Interviewer: What is the target?

Designer: Emfourin, a protealysin inhibitor from an unclassified Zunongwangia. The sequence may cover just one domain.

Interviewer: The binder is a minibinder of 89 residues, and these are the starting sequences.

Target: MKIHCAKSGGFMGRLQSCTLELDELNPSENEAFKEVVKKKDLRDENARDSFVYCFSFEENNIPKEINIEESLIQENMQAFIDKVNSKLT

Binder: MLNQVPPNMFRFREEFNKFKPEIKSIQREEEKVEKGQKDKKAIKRLLKKIKRLIKRIRRNMQNKRLKRMLIRLLKKWRRLAKARLRRLQ

Computed backbone of the complex, before any changes:
């Protein structure tokens, strides 16, 4: 399963992206990804200079997308977010 | 079939790749503006490019989450470029 990732924002405004295979995730990263999937869109309308992540993937042939503001990322998601950031270009 | 809307994951990657080069080009121009490497006329041309791309994305992009993310980024660059233009008066 492929996870398409985009990250946008920051003080200067940047667009970064990557594609991950689900089987690239170690157990900790996989558990963190499951926590991200449990959330619906997490938006902070007041966070003008923060980053937003967009994740697009299929689960049981059902397309899913999640937008999550950086300020709303929880500790139990962090291992996955760190993996994403290590792959962004 | 040509009239079928592709799956959401396919549309994300297809639409993202369609607009990514233009967005990255604008990103590079905006970075030069922030480094003081662009004159008043170049900044005005950049603002026109941003305005036109926002319109094209609003009209032609089907993926709502990607659209929102990219328009937010373009609006941020617009604000930064306008602020630089004001300082050059």
């Amino acid at each position: 399963m492929k996870i398409h990732c985009a990250k946008s924002g920051g003080f200067m405004g940047r667009l970064q992206s990557c594609t991950l295979e689900l089987d690239e995730l170690n157990p900790s990263e996989n558990e963190a990804f499951k926590e991200v999937v449990k959330k619906k869109d997490l938006r902070d309308e007041n966070a003008r200079d923060s980053f937003v992540y967009c994740f697009s993937f299929e689960e049981n042939n059902i397309p899913k997308e999640i937008n999550i503001e950086e300020s709303l990322i929880q500790e139990n998601m962090q291992a996955f977010i760190d993996k994403v950031n290590s792959k962004l270009t | 079939m040509l009239n079928q809307v592709p799956p959401n994951m396919f549309r994300f990657r297809e639409e993202f790749n369609k607009f990514k080069p233009e967005i990255k080009s604008i990103q590079r121009e905006e970075e030069k503006v922030e480094k003081g490497q662009k004159d008043k006329k170049a900044i005005k041309r950049l603002l026109k490019k941003i305005k036109r791309l926002i319109k094209r994305i609003r009209r032609n992009m089907q993926n709502k989450r990607l659209k929102r993310m990219l328009i937010r980024l373009l609006k941020k660059w617009r604000r930064l470029a306008k602020a630089r233009l004001r300082r050059l008066q």

Where is the site?

Designer: The binder's helices 1 and 3 lie across target strands carrying H4, A6, L15, V52, C54 and E65, and against the target's G9 to R14 loop. All structures and outcomes here are computational predictions, with no laboratory measurement behind them. Each variant is compared with the template, the best design so far.

Interviewer: What does Q27W do, in helix 1?

Designer: The modelled interaction gets much weaker. Binder Q27 rests against target R14 and hydrogen-bonds to the backbone of target L15. With tryptophan there is no reliable pose, so I can only infer that the ring is too bulky.

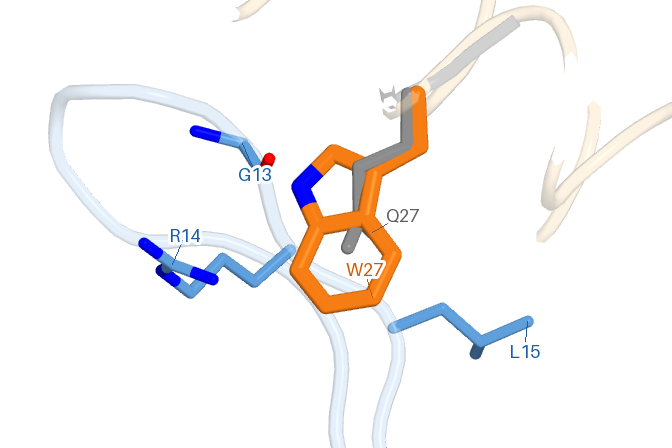
Q27W laid onto the template's pose near target G13, R14 and L15, with the old side chain gray, the new one orange and target residues blue. Throughout, dashed lines are the polar contacts of just the one model drawn; a bond that most other predictions lack is treated as absent in the text.

Interviewer: And Q27Y together with R13S?

Designer: The modelled interface deteriorates sharply, and the binder's placement is again uncertain. An aromatic at 27 may be to blame, but the binder also gives up R13, which lies against target H4, near the like-charged K2.

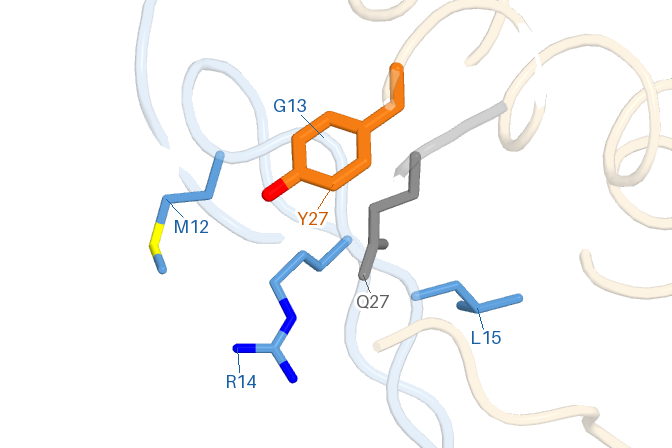
Q27Y with target M12, G13, R14 and L15.

Interviewer: What about L70V with R72M, in helix 3?

Designer: The modelled interaction is far weaker, with no dependable pose. In the template, binder L70 touches target L15, while binder R72 bonds to the target's A47 backbone and forms a salt bridge with its E69. Valine is shorter and methionine uncharged, but their effects can't be separated.

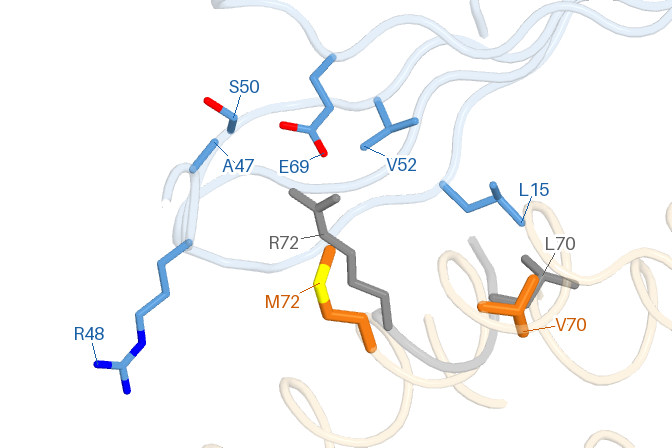
R72M and L70V with target L15, A47, R48, S50, V52 and E69.

Interviewer: How does I23V fare?

Designer: The modelled interface holds about level, so the template stays. Valine still reaches target L15, suggesting that isoleucine's extra carbon is dispensable. Elsewhere, binder R65 gains a salt bridge to target E65, and binder R72 loses its backbone bond.

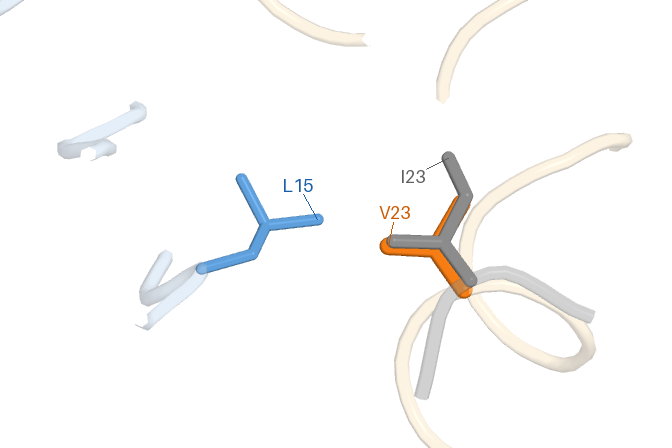
I23V beside target L15.

Interviewer: What happens with F16W?

Designer: It makes the modelled interaction much weaker. Both rings lie on target A6, L15 and S17, but neighbouring binder F12 loses touch with target C54. Perhaps the larger ring disturbs how helix 1 sits.

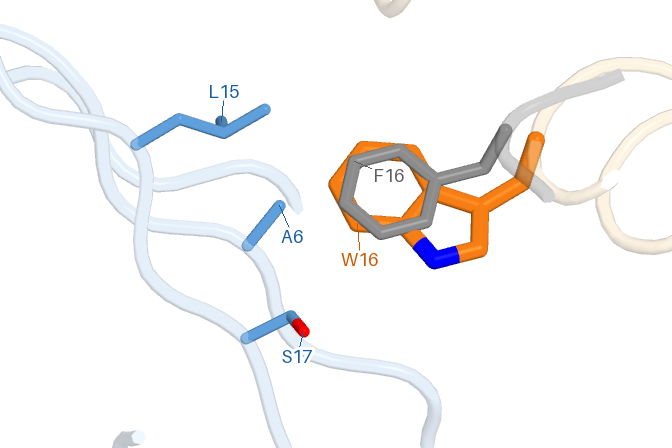
F16W with target A6, L15 and S17.

Interviewer: And N8Y, early in helix 1?

Designer: The modelled interaction is essentially unchanged. Asparagine touches target P63, while tyrosine also reaches target K64 and hydrogen-bonds to target E65. Extra contacts alone don't earn it a place in the template.

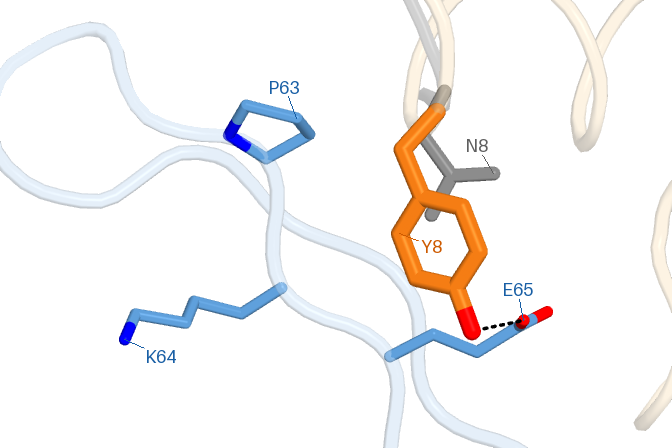
N8Y with target P63, K64 and E65.

Interviewer: What comes of F12R with L80Y?

Designer: A large deterioration in the modelled interface, which no longer settles convincingly. Binder F12 normally covers target H4, C54 and S56, and binder L80 meets target M12. Burying a charge at 12 could be costly, though the tyrosine may contribute.

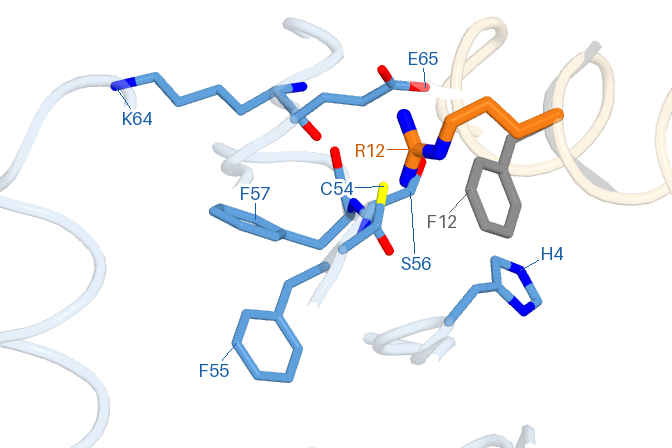
F12R laid onto the template's pose, with target H4, C54, F55, S56, F57, K64 and E65.

Interviewer: What about F12W?

Designer: The modelled interaction gets stronger. Tryptophan keeps phenylalanine's contacts with target H4, C54 and S56 and extends to A6 and E65, so its broader ring probably covers this strand surface better. Binder R13 also no longer sits close to target K2. This variant becomes the template.

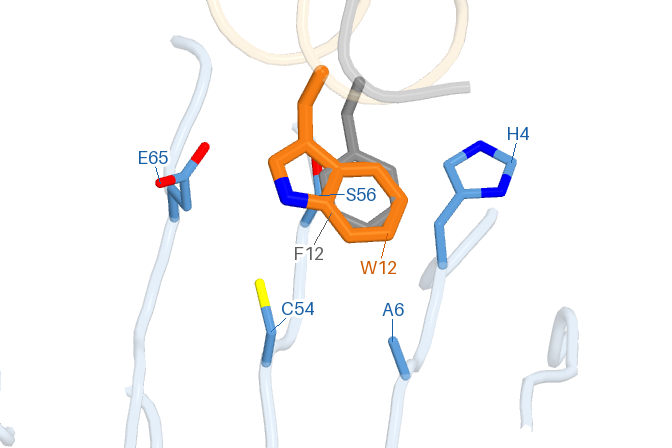
F12W with target H4, A6, C54, S56 and E65.

Interviewer: From there, W12R with I23V?

Designer: The modelled interface deteriorates badly. Arginine touches target P63 and forms a salt bridge with target E65, but abandons the patch around H4 and C54. Binder V23 still meets target L15 and was harmless in the earlier template, so losing the ring is the likelier cause.

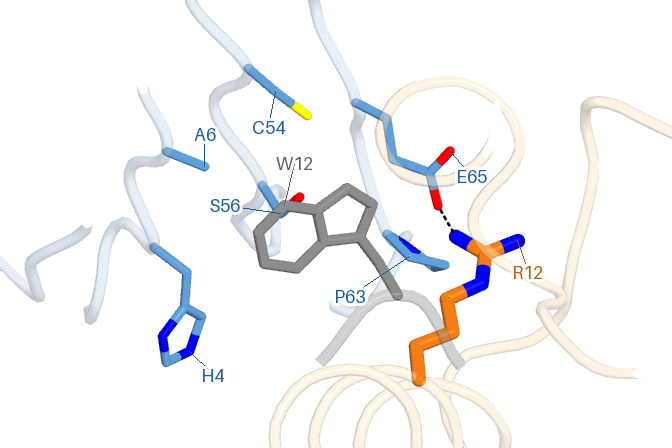
W12R with target H4, A6, C54, S56, P63 and E65.

Interviewer: What does R72Q do?

Designer: It leaves the modelled interaction about where it was, and isn't kept. Arginine's links to target A47 and E69 disappear, and glutamine finds no lasting partner. They seem expendable, which casts some suspicion on L70V in the earlier pair, though that mutation is never tested alone.

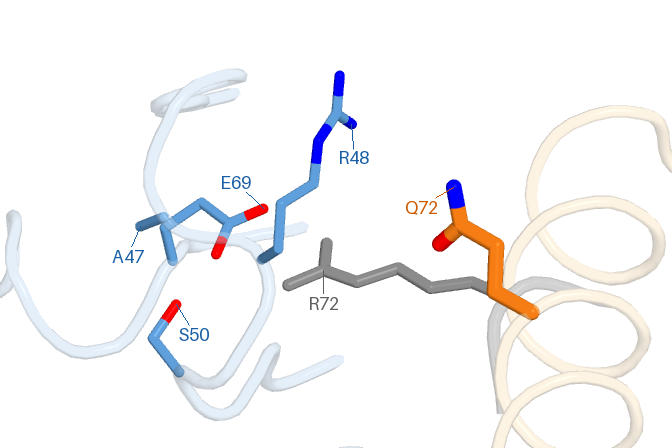
R72Q with target A47, R48, S50 and E69.

Interviewer: How about M9V with N63Q, in helix 1 and a binder loop?

Designer: The modelled interface improves, giving a new template. Binder M9 lies against target F57 and E58, whereas valine keeps only E58. Binder N63 hydrogen-bonds to target E65, which glutamine merely grazes. Meanwhile, binder W12 and R65 gain hydrogen bonds to that glutamate. The pair may let these neighbours settle better, but neither mutation can be credited alone.

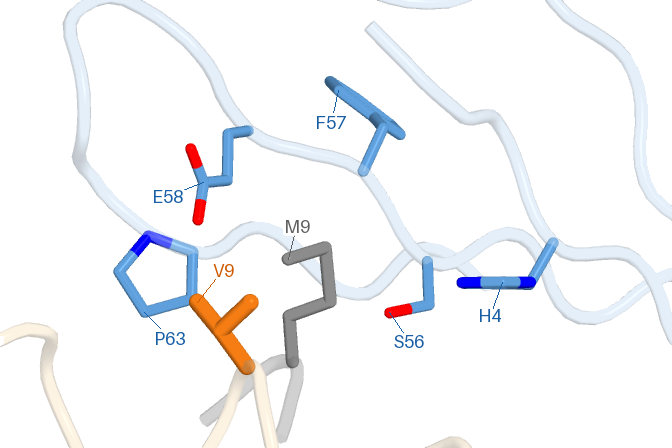
M9V with target H4, S56, F57, E58 and P63.

Interviewer: And E30L with M69Q?

Designer: The modelled interaction becomes far weaker. Binder position 30 has no consistent target contact with either residue. Binder M69 lies on target A6, S8, V52 and C54. Glutamine loses C54 but hydrogen-bonds to S8 and the backbones of A6 and V52. These contacts don't readily explain the drop.

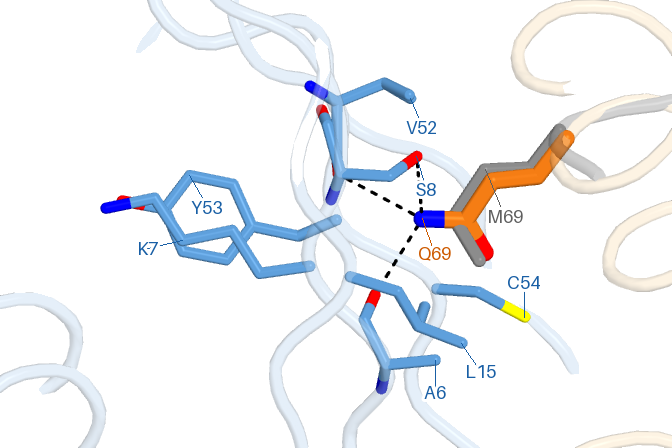
M69Q with target A6, K7, S8, L15, V52, Y53 and C54.

Interviewer: What about M69Q alone?

Designer: There is no real change in the modelled interface, and the template stays. Glutamine bonds to target S8 and the backbones of A6, V52 and C54, perhaps compensating for methionine's nonpolar packing. That points to E30L, or the combination, as the previous variant's problem.

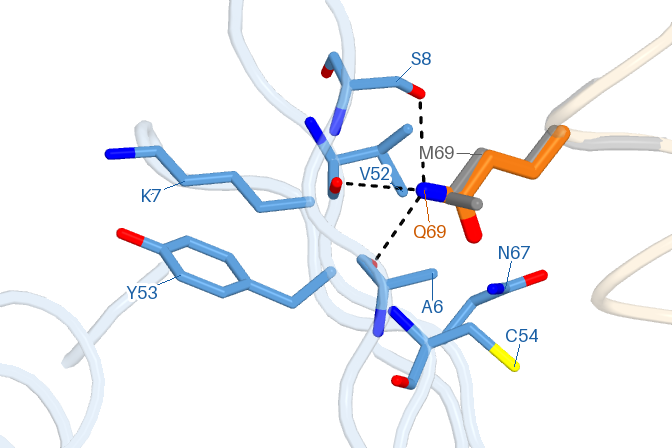
M69Q with target A6, K7, S8, V52, Y53, C54 and N67.

Interviewer: How does Q27E turn out?

Designer: The modelled interaction holds steady, so it isn't adopted. Glutamate only brushes target G13, R14 and L15, without glutamine's backbone hydrogen bond. Since that loss is tolerated, bulk better explains the results with aromatics here.

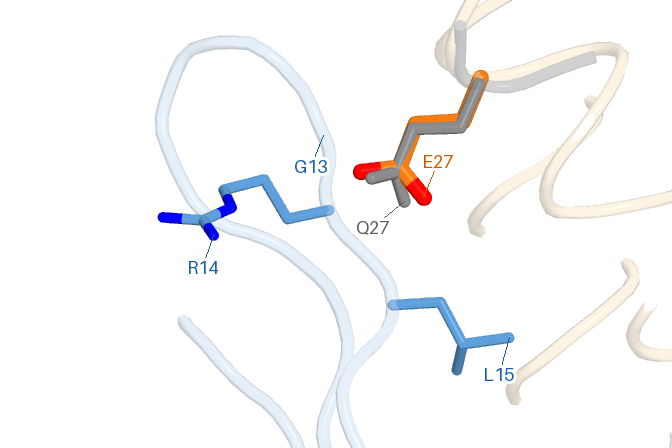
Q27E with target G13, R14 and L15.

Interviewer: And V5H, in the loop before helix 1?

Designer: The modelled interface is much the same. Neither side chain stays in contact with the target, which probably explains it, and valine remains.

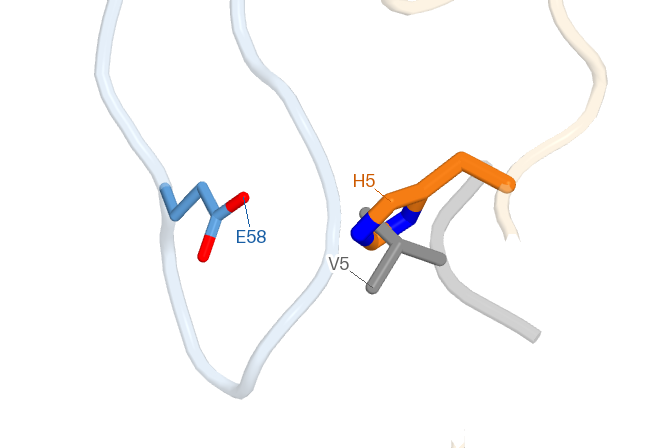
V5H with target E58.

Interviewer: What does V9P do?

Designer: The modelled interaction gets neither stronger nor weaker. Proline adds target S56, F57 and P63 to valine's contact with E58, while binder R65 loses its bond to the target's E65 backbone. Proline is often tolerated near a helix's start, but there is no gain to carry forward.

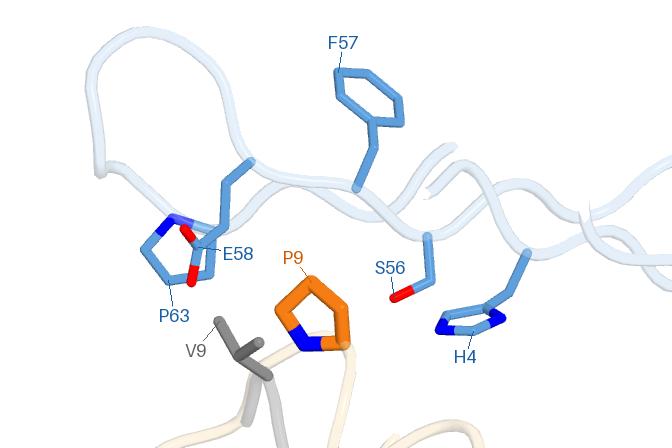
V9P with target H4, S56, F57, E58 and P63.

Interviewer: And N8T with M69Q?

Designer: The modelled interface is again on a par with the template. Threonine touches target P63 as asparagine does, and binder Q69 again trades some packing for bonds to target A6, S8 and V52. Neither mutation is kept.

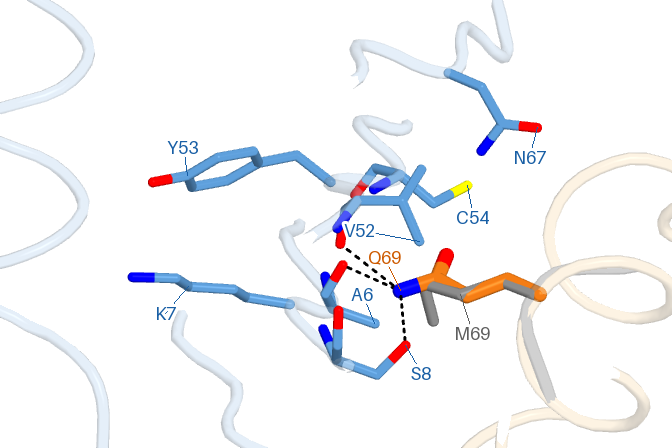
M69Q with target A6, K7, S8, V52, Y53, C54 and N67.

Interviewer: Which design is best overall?

Designer: The one carrying F12W, M9V and N63Q. Its modelled interaction is far stronger than the starting design's, and its pose is predicted with confidence.

Final sequence: MLNQVPPNVFRWREEFNKFKPEIKSIQREEEKVEKGQKDKKAIKRLLKKIKRLIKRIRRNMQQKRLKRMLIRLLKKWRRLAKARLRRLQ

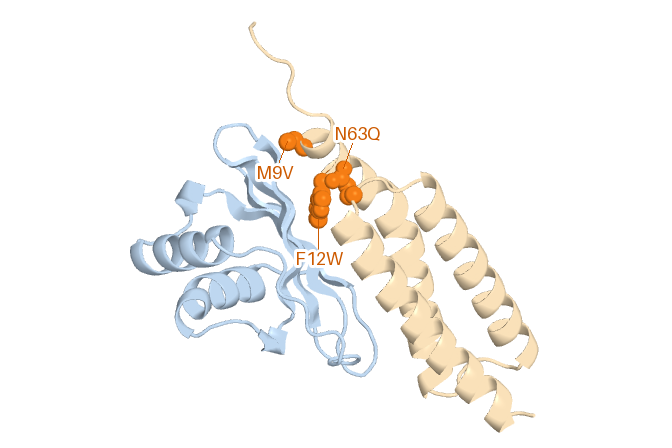
The final complex, with the target pale blue, the binder pale orange and the side chains changed from the start as orange spheres.

Interviewer: So what does this target want from a binder?

Designer: The predictions favor aromatics of the right size on helix 1: tryptophan at 12, over target H4, A6, C54 and S56, and phenylalanine at 16, over target A6, L15 and S17. They also favor V9 with Q63 in the binder, a pairing that comes with added hydrogen bonds to target E65.

Around target L15, they support keeping binder L70, with isoleucine or valine at 23 and glutamine or glutamate at 27. Binder 69 accepts methionine or glutamine against the strands. Binder R65 engages target D41 and E65, while binder L73, K76 and W77 hold the target's glycine-rich loop, though none of these four is varied. Binder positions 5, 8 and 72 look more forgiving.

The predictions argue against tryptophan at binder 16 or 27 and, less directly because they come in pairs, arginine at 12, tyrosine at 27 and leucine at 30. An added hydrogen bond or salt bridge is no guarantee of a stronger modelled interaction.